Side-chain substitutions in a minibinder against a bacterial protein

The starting design is a 94-residue minibinder that lays two helices against its target, a bacterial virulence factor domain-containing protein. All structures and changes in binding described here come from computation, not measurement.

Target sequence: MAHYQVLYWDDIPTQVKAWDEFDEAKVQLDPVFMERVDARAQKEGKIDSASYLGAFKWSDPQEREGEADDVADELKLELEAKYL

Starting design: EEEEEEEEEEELSEEEEELREKFELMMSIYEMSKRRFRERAEYFRRKAEEGEEGEEGEKERAERILAIIAKNLDSIFEILKELSAELEELEEED

Structure prediction before any mutation:
């Protein structure tokens, strides 16, 4: 049983963090997601550190059966399938 | 006789929890940004090597984007150091 959270910039997912009793795993989503973040930040003028960093937020923790590494990879694939 | 110090959490545990949440967030952004900087730099280098950049302006734009990422990494690192120090002060035995 693992717990996980998704890191969003505004409403764009960027990373998955998962953990269990023994391990913690972090995976970054496809580079296109951060390309979308950068493009939007530049268009809106949110390129200073305070504005850029302030848009990052974790989702609420959720649970999923599996080890941390497997759960993180699974969530990455699901999010990429949804948005790519 | 006391062999080991007892650690007692004070009623300020909510404040400590908030600091830990902020630290965790900043650490995650920091790790992601480090990996991202390297990957983006490799992408731009590969495009330049293949000659797909036809203008000098594209190279300058790429360097500017990398500089923005690096500047944010510096800011995140500074924040992490301050949060770590605050957490250490709260974790010390009274």
């Amino acid at each position: 049983m693992a717990h996980y959270q998704v890191l969003y910039w505004d409403d764009i997912p960027t990373q998955v963090k998962a953990w269990d009793e023994f391990d913690e795993a972090k995976v970054q989503l496809d580079p296109v997601f951060m390309e979308r973040v950068d493009a939007r930040a530049q268009k809106e003028g949110k390129i200073d550190s305070a504005s850029y960093l302030g848009a990052f937020k974790w989702s609420d923790p959720q649970e999923r059966e599996g080890e941390a590494d497997d759960v993180a990879d699974e969530l990455k694939l699901e999010l990429e399938a949804k948005y790519l | 006789e006391e062999e080991e110090e007892e650690e007692e959490e004070e009623e300020l545990s909510e404040e400590e929890e908030e600091l830990r949440e902020k630290f965790e967030l900043m650490m995650s952004i920091y790790e992601m940004s480090k990996r991202r900087f390297r990957e983006r730099a490799e992408y731009f280098r590969r495009k330049a090597e293949e000659g797909e950049e036809g203008e000098e302006g594209e190279k300058e734009r790429a360097e500017r984007i990398l500089a923005i990422i690096a500047k944010n990494l510096d800011s995140i690192f500074e924040i992490l150091k301050e949060l770590s120090a605050e957490l250490e002060e709260l974790e010390e035995e009274d």

On the binder's first helix, Leu25 rests on target Trp58, Ile29 on Phe56 and Arg35 on Gln28, while Met32 lies among Thr14, Gln28, Met34 and Phe56. Binder Ser28 hydrogen-bonds to Gln15. Salt bridges join binder Glu24 to Lys17, Arg36 to Asp38, and Arg40 to Glu35 and Asp38. On the second helix, Asn72 and Ser75 hydrogen-bond to target Ser49, and Ile76 meets Leu53. Each mutant is compared with its parent, the best design up to that point.

The first mutant, S28Y with R40D, is predicted to bind far worse than the parent. It cannot be placed reliably on the target. Tyrosine may be too large for the serine's place beside target Gln15, and aspartate may be repelled by Glu35 and Asp38, but the two effects cannot be separated.

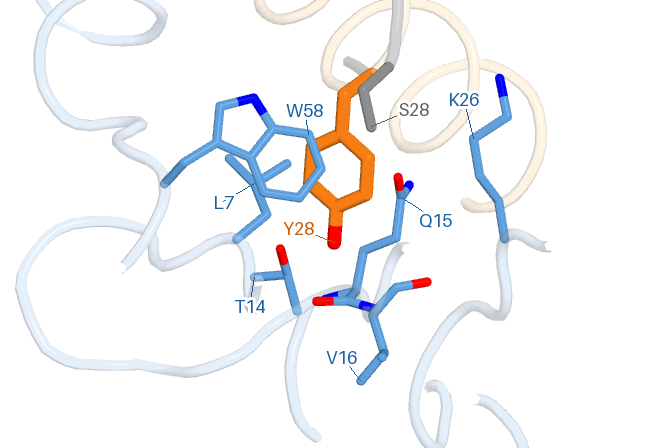
S28Y near target Gln15, Lys26 and Trp58, with the old side chain in gray, the new one in orange and target residues in blue. Here and below, any dashes link polar atoms that lie close in one sampled model; the discussion ignores those that don't recur across predictions.

With I29W, the modelled interface is worse than the parent's. Isoleucine fits against Phe56 on a target strand, whereas the mutant has no dependable binding position. The large indole ring probably lacks room there.

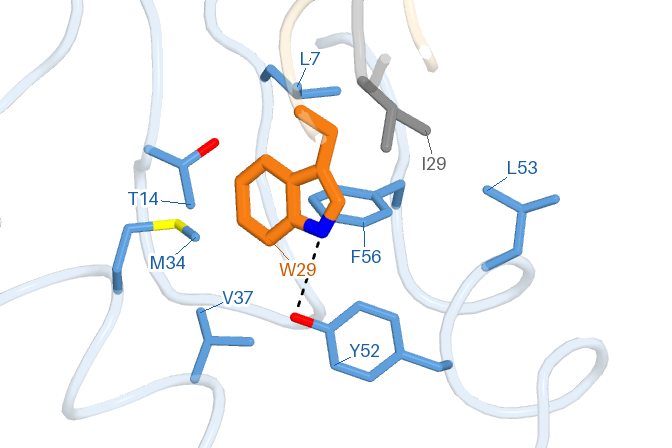
I29W with target Tyr52, Leu53 and Phe56.

The R40Q mutant shows about the same predicted binding and is not retained. The salt bridges to target Glu35 and Asp38 give way to a glancing contact with Glu35, and binder Ser28 loses its hydrogen bond to Gln15. These bridges apparently contribute little, as is common for charges exposed to water.

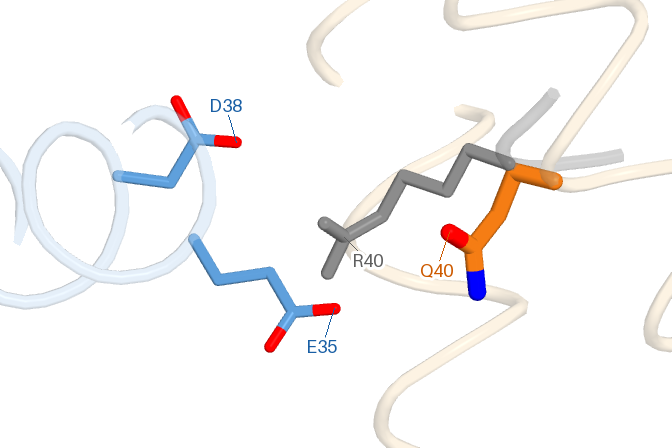
R40Q with target Glu35 and Asp38.

Together, I29Y and R36V are expected to weaken binding. The mutant's placement is uncertain. Tyrosine may crowd target Phe56, while valine cannot reproduce the arginine's salt bridge to Asp38 and may lose its contact with Met34. Either substitution could be responsible.

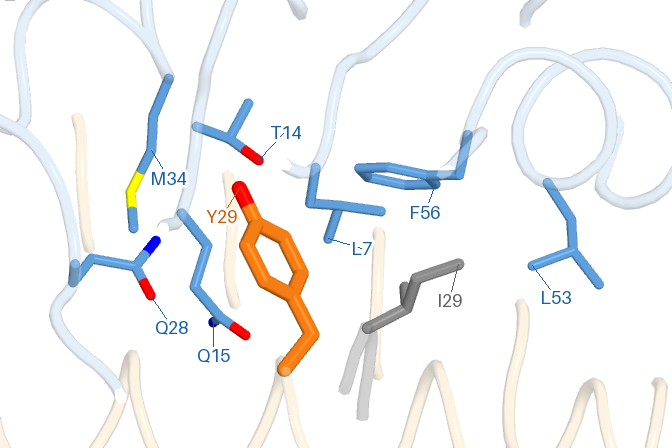
I29Y with target Met34, Leu53 and Phe56.

Judged against the parent, M32A with R35M greatly diminishes predicted binding. No trustworthy arrangement of the complex emerges. Alanine is probably too short to fill the space among target Thr14, Gln28, Met34 and Phe56, although replacing the arginine that lies on Gln28 may also contribute.

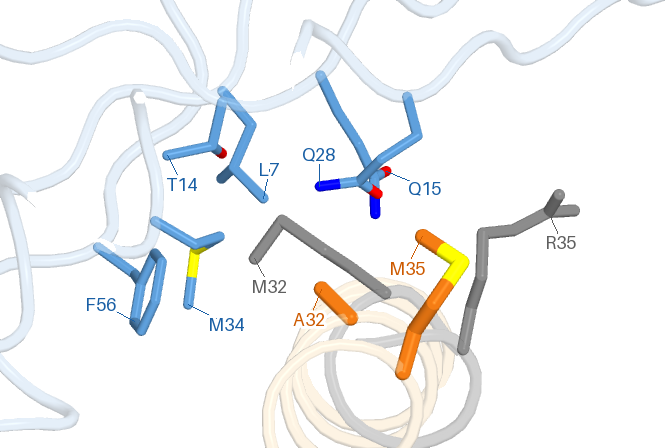
M32A and R35M with target Thr14, Gln28, Met34 and Phe56.

Next to the parent, the S33L mutant is predicted to bind better, and it becomes the new parent. Serine makes no steady target contact, whereas leucine brushes Met34 and Tyr52. Binder Ser28 meanwhile loses its hydrogen bond to Gln15. Leucine may extend the nonpolar face or stabilize the helix, since such light contacts hardly explain the gain alone.

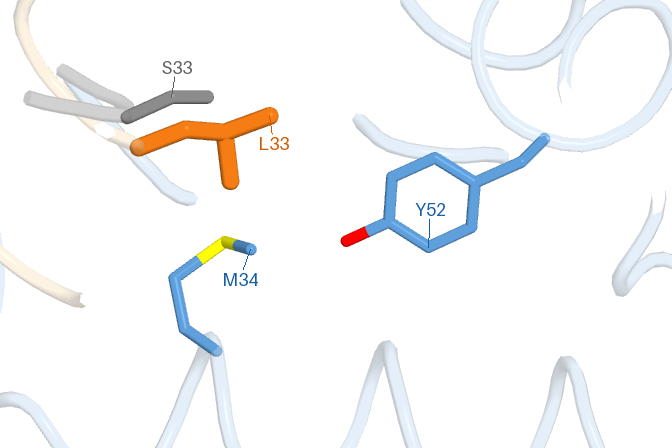
S33L with target Met34 and Tyr52.

For N72H, the computed interface improves on the parent's, and the substitution is carried forward with S33L. In the parent, asparagine hydrogen-bonds to target Ser49 and lies against Tyr52. Histidine keeps both interactions and also packs against Ser49. Its ring seems to cover more of this target helix while still supplying a polar partner.

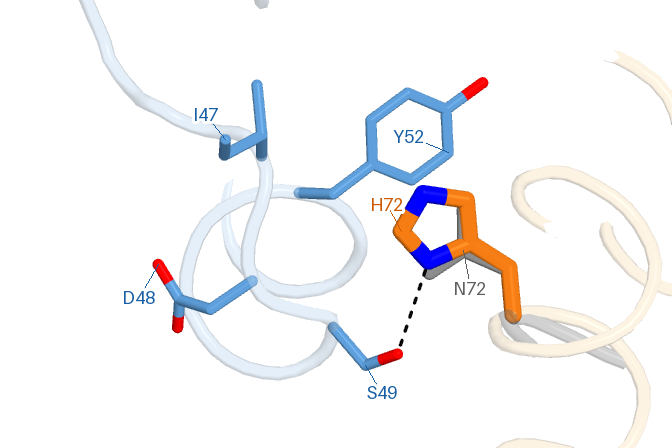
N72H with target Ile47, Asp48, Ser49 and Tyr52.

The M32R mutant shows sharply reduced binding in the prediction. Methionine nestles among target Thr14, Gln28, Met34 and Phe56, but with arginine the binder has no well-defined position. Burying a charge in this partly hydrophobic site is likely to be costly.

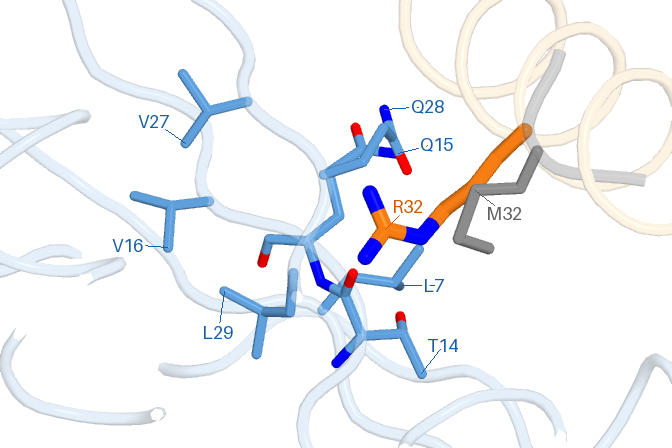
M32R with target Thr14, Gln15 and Gln28.

L25H combined with S28A is expected to weaken binding. Histidine keeps the leucine's contact with target Trp58, hydrogen-bonds to it and also reaches Phe56. Alanine grazes Gln15 and Trp58, as serine does in the parent, but no longer touches Lys26. The added contacts may not repay the cost of burying a polar ring, or the missing serine hydroxyl may matter.

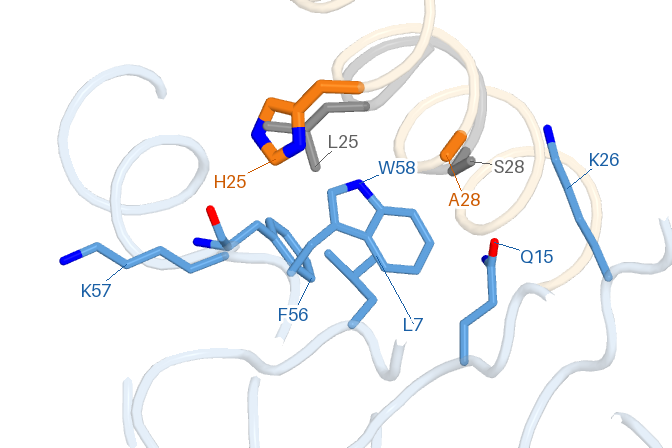
L25H and S28A with target Gln15, Lys26, Phe56 and Trp58.

Relative to the parent, I29F confers much poorer predicted binding. The isoleucine's fit against target Phe56 gives way to a complex of uncertain geometry. Tryptophan, tyrosine and phenylalanine at this position have each appeared in a poorer mutant, which suggests that the site cannot accommodate an aromatic ring.

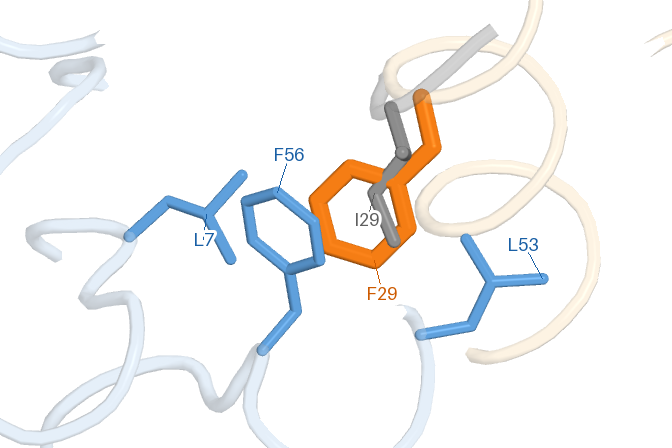
I29F with target Leu7, Leu53 and Phe56.

Compared with the parent, the mutant bearing E1S and E2N is predicted to bind better, and both substitutions are kept. They remove two negative charges from the binder's amino-terminal loop. Neither position touches the target steadily before or after, so the contacts do not explain the result.

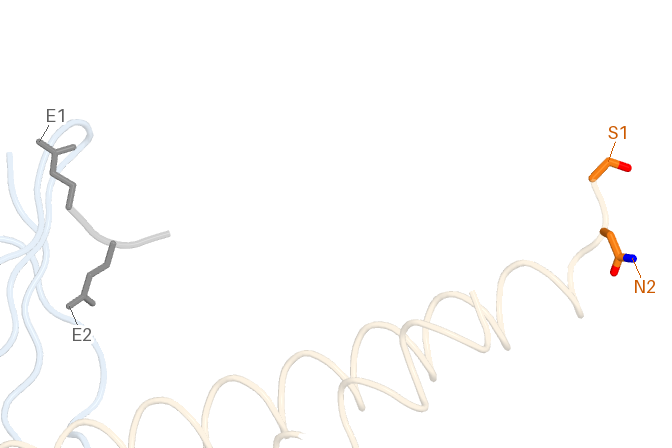
E1S and E2N, with no target residue close enough to draw.

The modelled interface of R38A is about equal to the parent's, and the parent stands. Neither arginine nor alanine at this first-helix position holds a target contact. A salt bridge appears between binder Glu31 and target Lys26, without evident benefit.

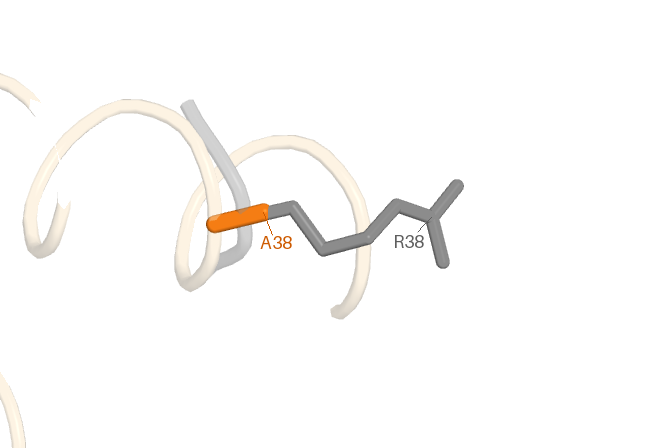
R38A, with no target residue near enough to show.

The E18L mutant shows essentially unchanged predicted binding and is set aside. This position also lies on the first helix away from the interface, so leucine, like glutamate, finds no lasting partner on the target.

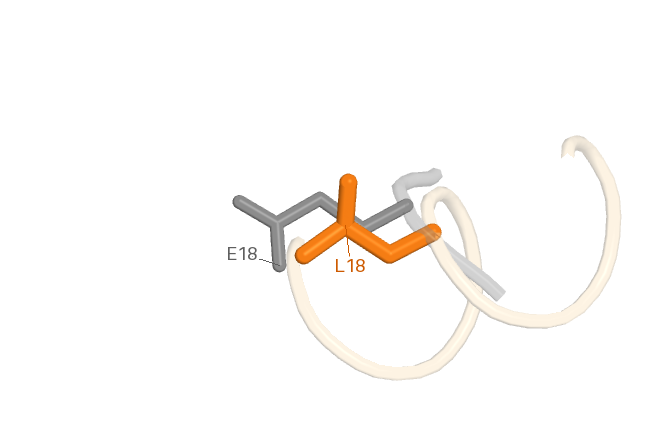
E18L, with no target residue within drawing range.

S28N is expected to leave binding much as it is, and serine stays. In the current parent, serine hydrogen-bonds to target Lys26. Asparagine bonds to both Gln15 and Lys26 and leans on Trp58. However, binder Met32 loses its packing against Thr14, and binder Lys71 loses a hydrogen bond to the backbone of Ile47. The gains and losses may cancel.

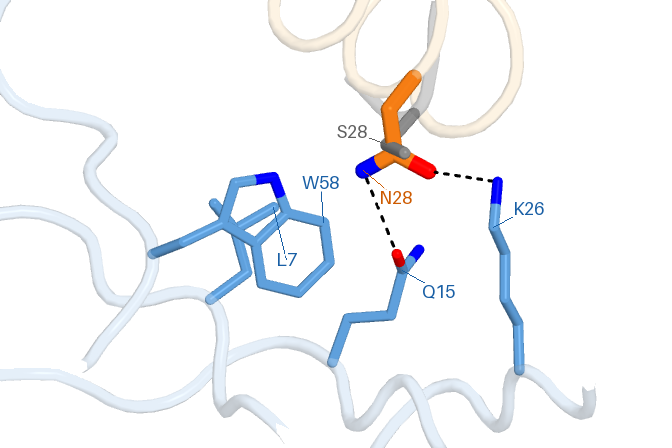
S28N with target Gln15, Lys26 and Trp58.

Judged against the parent, I29V with I68D confers no appreciable change in predicted binding, and neither is kept. Valine preserves the contact with target Phe56, while binder position 68 has no steady partner as either residue. Elsewhere, binder Leu25 gains packing against Phe56, and Met32 loses it against Thr14.

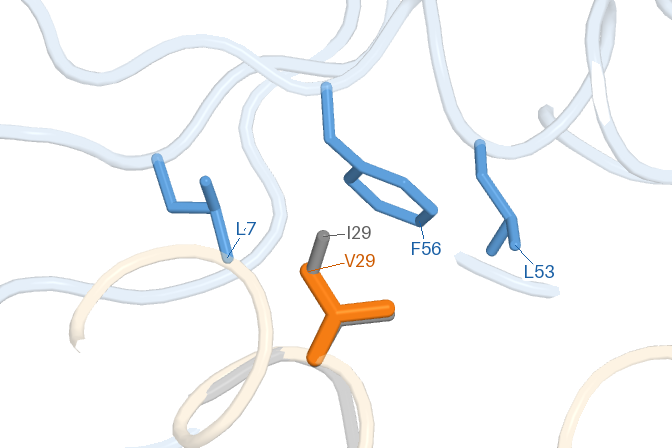
I29V in the double mutant, with target Leu7, Leu53 and Phe56.

With I29V alone, the mutant is predicted to bind about as well as the parent, which remains in place. Valine again takes over the isoleucine's contact with target Phe56, and binder Leu25 again reaches that ring, perhaps compensating for the missing carbon.

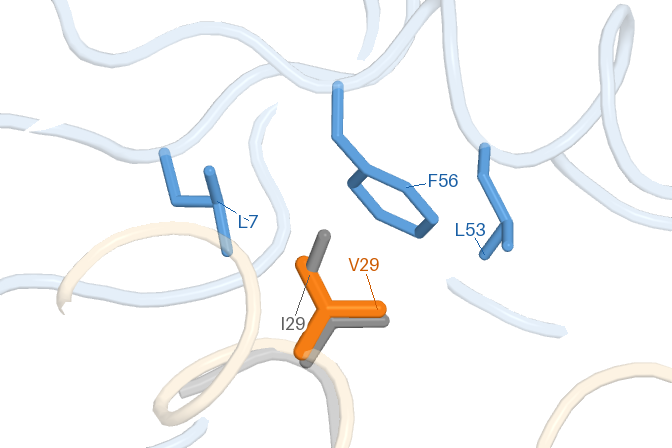
I29V alone, with target Leu7, Leu53 and Phe56.

The best design carries E1S, E2N, S33L and N72H. It is predicted to bind far better than the starting design, and its interface is modelled with confidence.

Final design: SNEEEEEEEEELSEEEEELREKFELMMSIYEMLKRRFRERAEYFRRKAEEGEEGEEGEKERAERILAIIAKHLDSIFEILKELSAELEELEEED

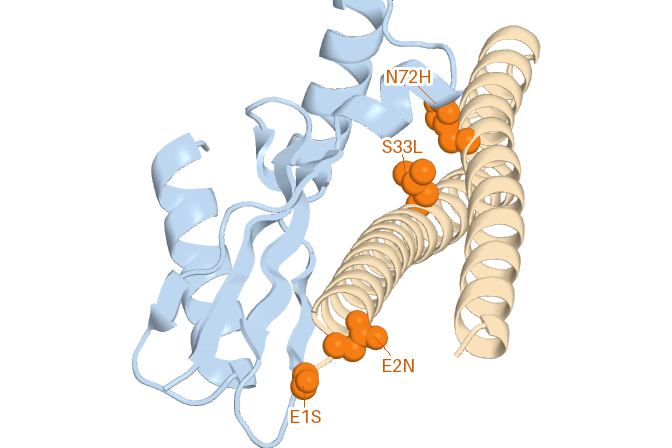
The final complex, with the target in pale blue, the binder in pale orange and the side chains changed from the start as orange spheres.

Against this target, the predictions favor a first helix with nonpolar, nonaromatic side chains at the center of the interface: leucine at 25 against Trp58, isoleucine or valine at 29 against Phe56, and methionine at 32 among Thr14, Gln28, Met34 and Phe56. Leucine is preferred to serine at 33. Around these, position 28 accepts a small hydrogen-bonding residue, serine or asparagine. Binder Arg35 stays on target Gln28 and Arg36 on Met34 and Asp38, although neither is tested alone, while the salt bridges of Arg40 appear dispensable.

On the second helix, the predictions favor histidine at 72 against target Ser49 and Tyr52, accompanied by Lys71 bonding to the Ile47 backbone, Ser75 bonding to Ser49 and Ile76 resting on Leu53. They also prefer serine and asparagine to the first two glutamates, for no clear structural reason. They disfavor aromatic rings at 29 and arginine at 32. Histidine at 25, tyrosine or alanine at 28, alanine at 32, methionine at 35, valine at 36 and aspartate at 40 also call for caution, though the evidence against each comes only from a double mutant.